The target is a Crp/Fnr family transcriptional regulator from Cyanophyceae.

Target sequence: MDLSVPDSLPSQLRDGANYQNFVAGQVLFHHRDPAKYIFALEVGRIRLVRYTCEGNLVVFQIVRAGESFAESALFTELYHCNAVVDVPSRVICYPKTVVWEVLQNNSDLALSFLRRFERKNQSLKTLLELRSIHSARDRILQYLLFSASPGETTIVFDRSYKDIANELGLSPETLYRTLAELEREKIITRHGRQVELVTPQI

Starting binder: MRDERREELIEALLPRIEEEAEAIKELIRRLAKDSDDDDEEFLLLLEFLAEELEDFMRFAEWVLRRMEERERRRRRR

Predicted starting complex, target first:
């Protein structure tokens, strides 16, 4: 079940889907706006963010094509963040009242939402753990360890290094430089978007 | 989907969900106790995670309640 593909949904949800186009820099919703919709991103890129009182940007999530977001709107009256459009995007909007009606009558969909929500919360926990690490080098190393499947040392990234840096709260330059240092020290090897954790050699 | 398979899947998921929620609550408590008040970026991240966890738990409770209601109805037939 995929909110980014309305034809894959029960007809009540599919028929409730509304498409909207946005240009870069537009705000889809603001922190504390009435939470009336959940969304899926068909095309483009959106950031879920808040601003410090000094205006610094804190990125909570980067939303890519094929991903849904703001599902917490089902359980709260106000959005928890700003949704800022990074590039021209096409968004699918689902009224939460329609989603609730379908969830009440479709246990399989309710299970699917529960699993998605659990995965998103686990991702946020991991992000919090990583962002609590002061050293950029140690944060990047820990990120690589978290990204490897259990028992494996190879990581294949499904996103750009720029996006990874943004999620880790680092500049792309810091990420690139640190990866180069780790490779020079033979702690990792790289092939495109593939990284391998290397046993230390003497 | 068959009701028995669905219930088995939920029963397998619920303990994991409860463990994860407790792990996140403990992480938030630990980091809030140790955080520097001057690190507003980190405190905003903590606040966002806490809000998302609350919503997650409300949804999980709603799902559990519906499963209990369906079990009671089946027993009354």
């Amino acid at each position: 079940m995929d909110l980014s593909v309305p034809d894959s949904l029960p007809s009540q949800l599919r028929d409730g889907a509304n498409y909207q186009n946005f240009v870069a820099g537009q705000v889809l919703f603001h922190h504390r706006d009435p939470a009336k919709y959940i969304f899926a991103l068909e095309v483009g890129r959106i950031r879920l963010v808040r601003y410090t009182c000094e205006g610094n940007l804190v990125v909570f999530q980067i939303v890519r094509a094929g991903e849904s977001f703001a599902e917490s709107a089902l359980f709260t009256e106000l959005y928890h963040c700003n949704a800022v459009v990074d590039v021209p995007s096409r968004v699918i909007c689902y009224p939460k009242t329609v989603v609730w009606e379908v969830l009440q009558n479709n246990s399989d969909l309710a299970l699917s939402f529960l699993r998605r929500f659990e995965r998103k919360n686990q991702s946020l926990k991991t992000l919090l753990e990583l962002r609590s690490i002061h050293s950029a080098r140690d944060r990047i190393l820990q990120y690589l360890l978290f990204s490897a499947s259990p028992g494996e040392t190879t990581i294949v990234f499904d996103r750009s290094y720029k996006d990874i840096a943004n999620e880790l709260g680092l500049s792309p330059e810091t990420l690139y430089r640190t990866l180069a240092e780790l490779e020079r020290e033979k702690i990792i090897t790289r092939h495109g978007r593939q990284v391998e954790l290397v046993t230390p050699q003497i | 989907m068959r009701d028995e398979r669905r219930e088995e899947l939920i029963e397998a998921l619920l303990p994991r969900i409860e463990e994860e929620a407790e792990a996140i609550k403990e992480l938030i408590r630990r980091l809030a106790k140790d955080s520097d008040d001057d690190d507003e970026e980190f405190l905003l991240l903590l606040e966002f995670l806490a809000e998302e966890l609350e919503d997650f738990m409300r949804f999980a409770e709603w799902v559990l309640r519906r499963m209990e209601e369906r079990e009671r109805r089946r027993r009354r037939r």

All structures and binding outcomes here are computed predictions, not measurements.

How would you characterise the impact on the bound state of aspartate in place of binder Arg58 and serine in place of Arg70? Arg58 touches target Phe75 and hydrogen-bonds to its backbone; Arg70 only grazes the target.

Result: The modelled bound state is essentially unaltered, so the starting design stays. Asp58 still touches Phe75 without the hydrogen bond, suggesting that bond is dispensable.

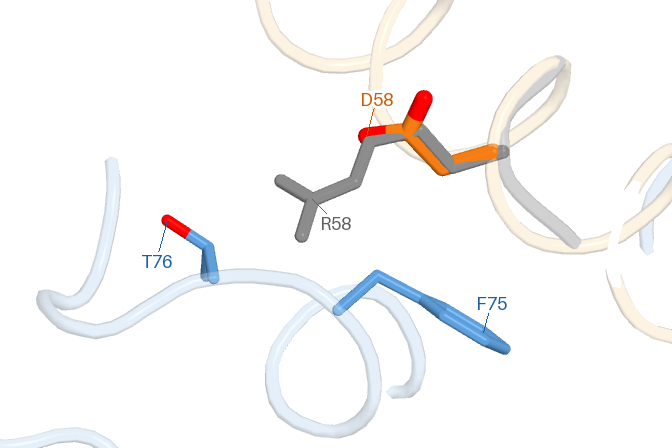
Aspartate (orange) in place of binder Arg58 (gray), with target Phe75 and Thr76 (blue). Throughout, dashed lines are the polar contacts of just the one model drawn; some don't hold up in repeat predictions, and the text doesn't count them.

Do isoleucine in place of Phe48 and asparagine in place of Trp62 weaken the interaction? Phe48 contacts target Phe60, His80, Cys81 and Leu124; Trp62 meets target Trp100, Leu103 and Gln104.

Result: No, the predicted interaction is essentially unaffected. Ile48 touches target Arg50 and Phe60, and Asn62 target Phe75 and Trp100, perhaps offsetting the lost rings.

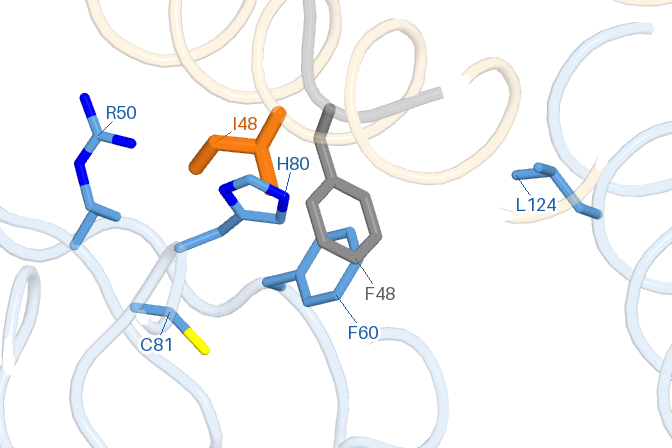
Isoleucine in place of Phe48, with target Arg50, Phe60 and His80.

How's binding affected by isoleucine in place of both Arg6 and Glu20, lysine in place of Arg16 and aspartate in place of Glu41? Arg6 pairs with target Asp108 and Glu41 touches target Val58; the others make glancing contact.

Result: It isn't, really, in the prediction. Salt bridges from Lys16 to target Glu118 and Asp41 to target Arg131 may balance the one lost.

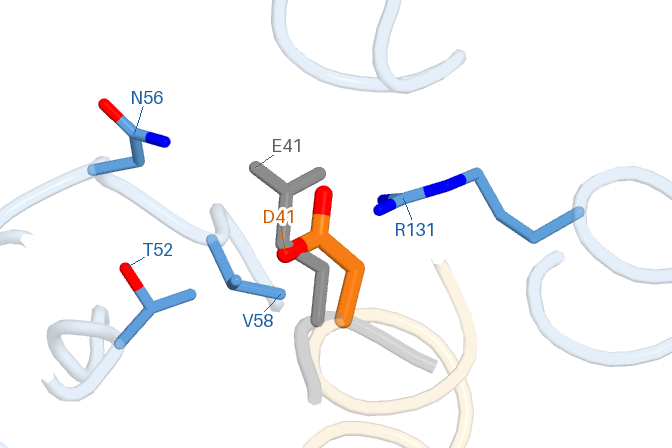
Aspartate in place of Glu41, with target Val58 and Arg131.

Is binding worse or better with arginine in place of Leu27 and serine in place of the peripheral Arg70? Leu27 rests against target Leu128 and Glu129.

Result: Neither; predicted binding is about the same. Arg27 still reaches Leu128, its carbon stem possibly standing in for leucine.

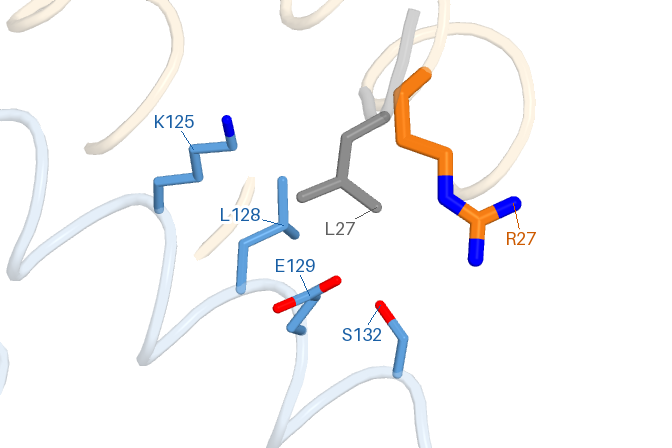
Arginine in place of Leu27, with target Leu128 and Glu129.

Does the variant with valine in place of Ile10 and serine in place of Ala23 hold on more tightly? Ile10 contacts target Leu111, while Ala23 brushes target Lys125.

Result: Seemingly not; its modelled grip stays similar. Val10 keeps the contact, and Ser23 hydrogen-bonds to Lys125, where competing water may limit any benefit.

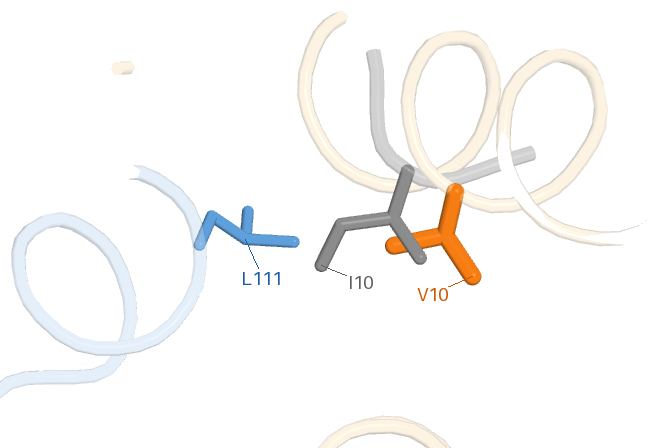
Valine in place of Ile10, with target Leu111.

What happens to the bound state with tyrosine in place of Glu47 and isoleucine in place of Leu49? Glu47 forms a salt bridge with target Arg50; Leu49 meets target Leu124 and Leu128.

Result: Its computed stability is about the same. Ile49 retains both contacts. Target Arg50 loses its bridges to binder positions 47 and 51, which therefore seem unnecessary here.

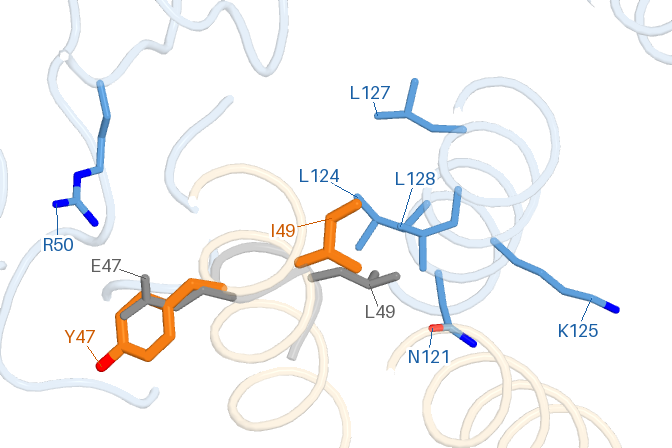
Isoleucine in place of Leu49 and tyrosine in place of Glu47, with target Arg50, Leu124 and Leu128.

Do tyrosine in place of Phe48 and alanine in place of Leu49 weaken the interaction? Phe48 sits among target Phe60, His80, Cys81 and Leu124, and Leu49 against target Leu124 and Leu128.

Result: No, the predicted interaction tightens, making this the best design so far. Both positions keep their partners, and binder Leu45 gains target Leu127. A larger ring beside a smaller neighbour may seat the helix better, though neither edit is tested alone.

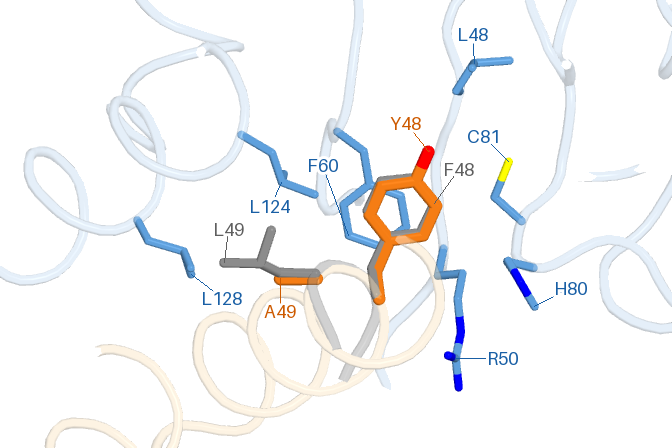
Tyrosine in place of Phe48 and alanine in place of Leu49, with target Phe60, His80 and Leu124.

How's binding affected by valine in place of Ile17 and glutamine in place of Glu51? These touch target Leu114 and His80, respectively.

Result: Hardly at all, as modelled. Gln51 stays on His80, while Val17 loses a contact that apparently contributes little.

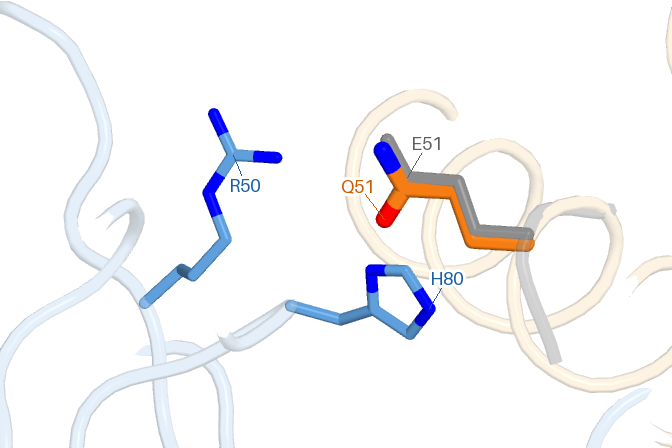
Glutamine in place of Glu51, with target Arg50 and His80.

Is binding worse or better with glutamine in place of Phe56 and tyrosine in place of Phe59? Both phenylalanines cover the hydrophobic patch around target Leu114 and Phe117.

Result: Neither, by prediction. Gln56 hydrogen-bonds to target Asn121 and Tyr59 to the backbone of target Ala110, perhaps compensating for reduced packing.

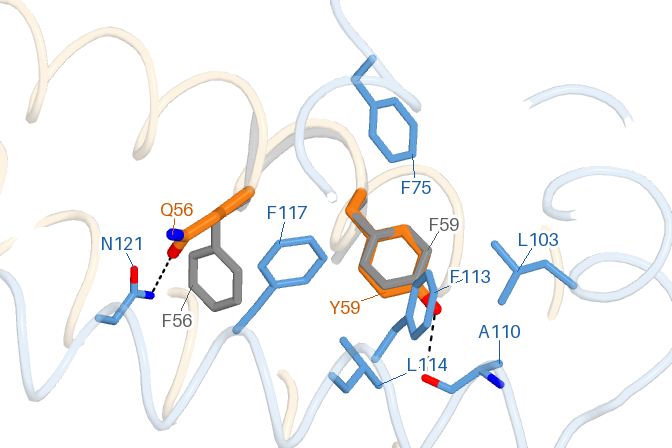
Tyrosine in place of Phe59 and glutamine in place of Phe56, with target Ala110, Phe117 and Asn121.

Does the binder hold on more tightly with leucine in place of Glu18, methionine in place of Leu27, valine in place of Leu45 and lysine in place of Arg58? Glu18 has no lasting target partner. Leu27 touches target Leu128 and Glu129; Leu45, target Phe60, Leu127, Leu128 and Arg131; and Arg58, target Phe75.

Result: Seemingly yes; predicted binding improves and all four edits carry forward. Met27 adds target Lys125, Val45 releases Leu128, and Lys58 touches Phe75 without the hydrogen bond. The helices may fit more comfortably, but no single edit can take credit.

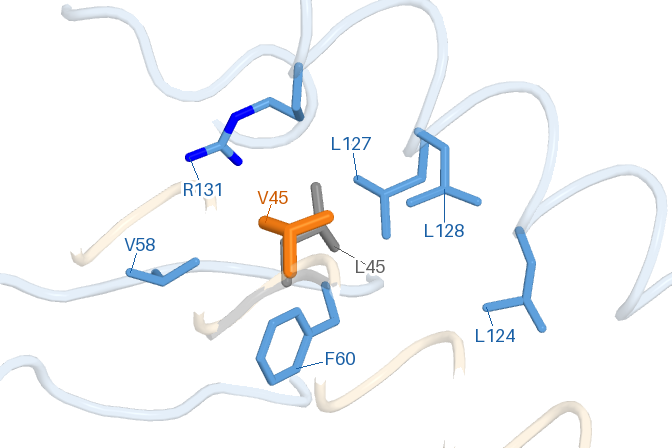
Valine in place of Leu45, with target Phe60, Leu127 and Arg131.

How does the bound state respond to serine in place of Glu22, glutamine in place of Glu51, tyrosine in place of Phe56 and isoleucine in place of Arg66? Glu22 lies off the interface, Glu51 pairs with target Arg50, Phe56 touches target Phe117 and Asn121, and Arg66 hydrogen-bonds to target Gln104.

Result: It is predicted to be essentially unaltered. The bridge and hydrogen bond disappear, possibly offset by Tyr56 reaching target Lys120 and Leu124.

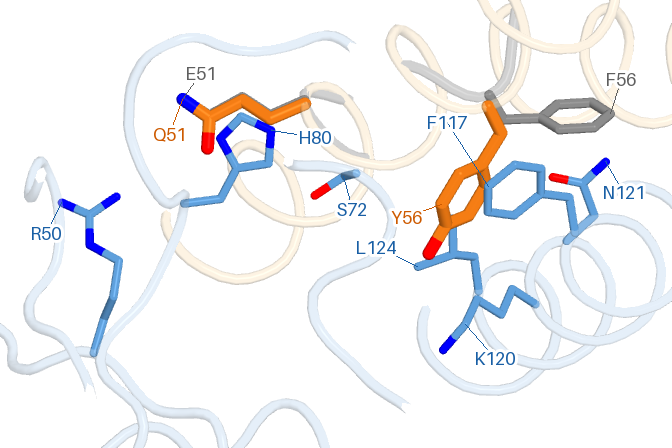
Tyrosine in place of Phe56 and glutamine in place of Glu51, with target Arg50, Phe117 and Lys120.

Do phenylalanine in place of Arg6 and glycine in place of Glu47 weaken the interaction? The old residues form salt bridges with target Asp108 and Arg50, respectively.

Result: No, the computed interaction is essentially unaffected. Phe6 lies against target Ser107 and Asp108, and Gly47 disengages, so both bridges appear expendable.

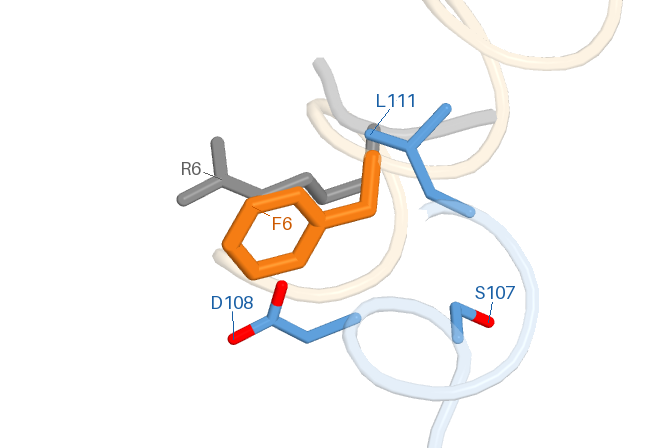
Phenylalanine in place of Arg6, with target Ser107 and Asp108.

How's binding affected by methionine in place of Arg6 and valine in place of Ile17? Arg6 contacts target Ser107 and Asp108; Ile17 contacts target Leu114 and Glu118.

Result: No real change is predicted. Met6 keeps both neighbours without a salt bridge and Val17 keeps Glu118, which seems sufficient.

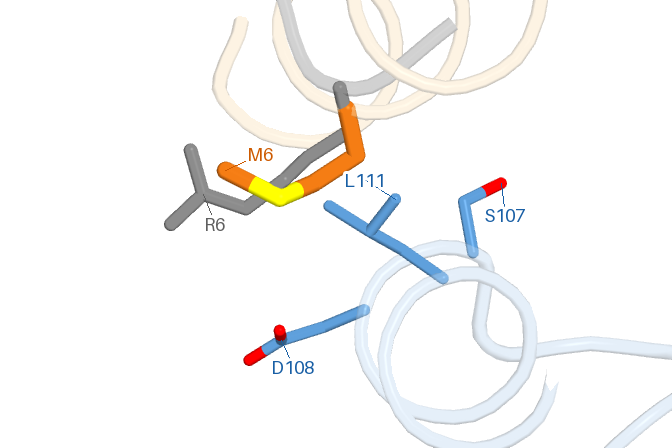
Methionine in place of Arg6, with target Ser107 and Asp108.

Is binding worse or better with methionine in place of Tyr48 and serine in place of Glu52? Tyr48 contacts target Phe60, His80, Cys81 and Leu124. Glu52 hydrogen-bonds to target Ser72 and pairs with target Lys120.

Result: Worse, in the prediction, so both edits are dropped. Met48 touches only target Arg50 and Phe60, and Ser52 only Phe60. Ile48 shifted contacts similarly without evident cost, hinting that Glu52's polar links matter, though neither edit is isolated.

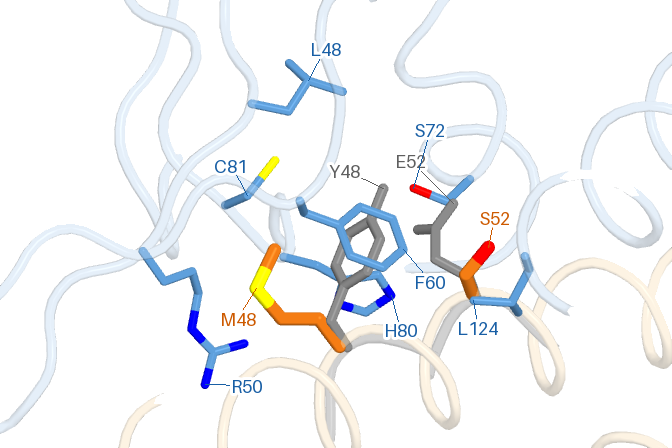
Methionine in place of Tyr48 and serine in place of Glu52, with target Phe60, Ser72 and His80.

Does the variant with glycine in place of Leu44 and valine in place of Glu51 hold on more tightly? Leu44 leans on target Arg50 and Thr52; Glu51 pairs with Arg50 and touches target His80.

Result: Seemingly not; its predicted grip loosens greatly, and it is discarded. Gly44 merely skims target Phe60, and Val51 keeps only His80. Losing Glu51's bridge was tolerated earlier, so lost packing or two poorer helix formers are likelier causes.

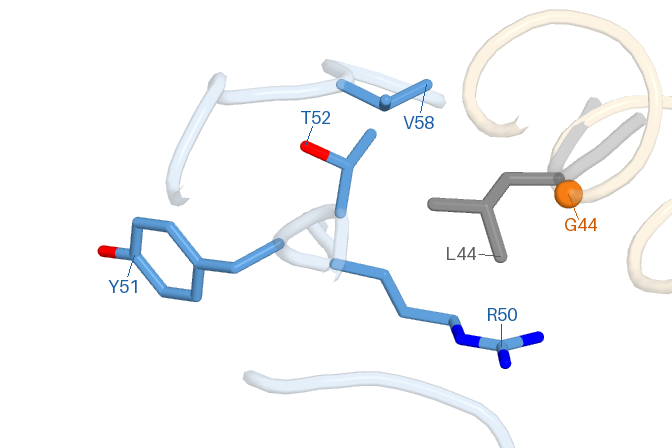
Glycine in place of Leu44, with target Arg50 and Thr52.

How would you characterise the impact of valine in place of Ile17 and methionine in place of Phe42? Ile17 touches target Leu114 and Glu118; Phe42 touches target Arg131 and Ser132.

Result: The modelled bound state is stabilised, and both edits are kept. Val17 retains its partners, while Met42 keeps only Arg131. Earlier Val17 variants brought no gain, hinting at Met42 or the combination, but the contacts do not explain the improvement.

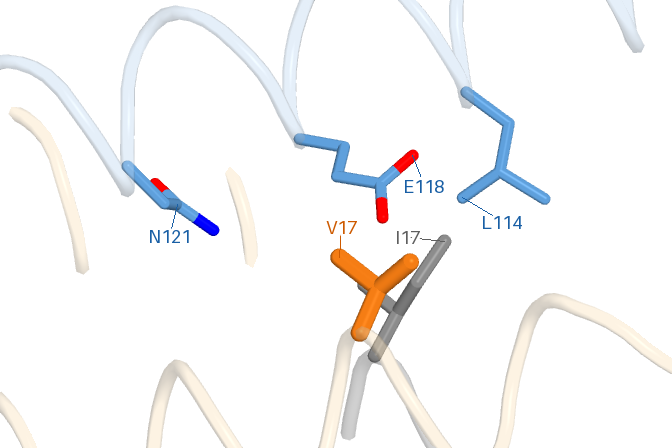
Valine in place of Ile17, with target Leu114 and Glu118.

This last variant is the best overall, with predicted binding far better than at the start. It carries Val17, Leu18, Met27, Met42, Val45, Tyr48, Ala49 and Lys58.

Final binder: MRDERREELIEALLPRVLEEAEAIKEMIRRLAKDSDDDDEEMLLVLEYAAEELEDFMKFAEWVLRRMEERERRRRRR

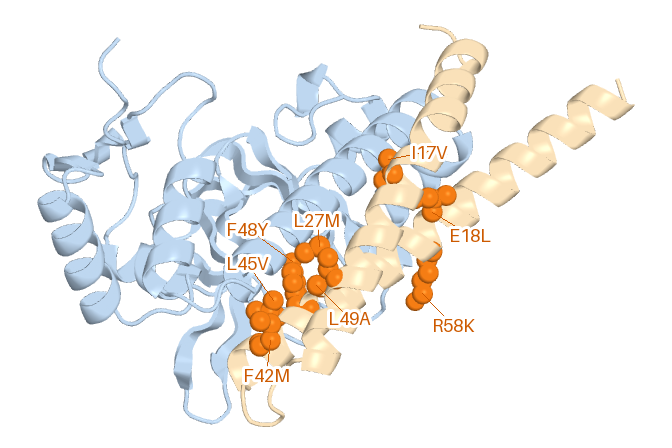
The final complex, with the target pale blue, the binder pale orange and side chains changed from the start as orange spheres.

The predictions favour a largely hydrophobic face spanning two binder helices. The second supplies Leu44 against target Arg50 and Thr52, Tyr48 against target Phe60 and His80, and an aromatic residue at 59 against target Phe75, Leu114 and Phe117. Smaller nonpolar side chains at binder positions 45 and 49, and flexible methionines at 27 and 42, suit the stretch from target Leu124 to Arg131, at least in the combinations tried. Binder position 52 appears to prefer glutamate, which reaches target Ser72 and Lys120, whereas salt bridges from binder positions 6, 47 and 51 seem optional. The predictions argue against pairing methionine at 48 with serine at 52 and, most strongly, glycine at 44 with valine at 51.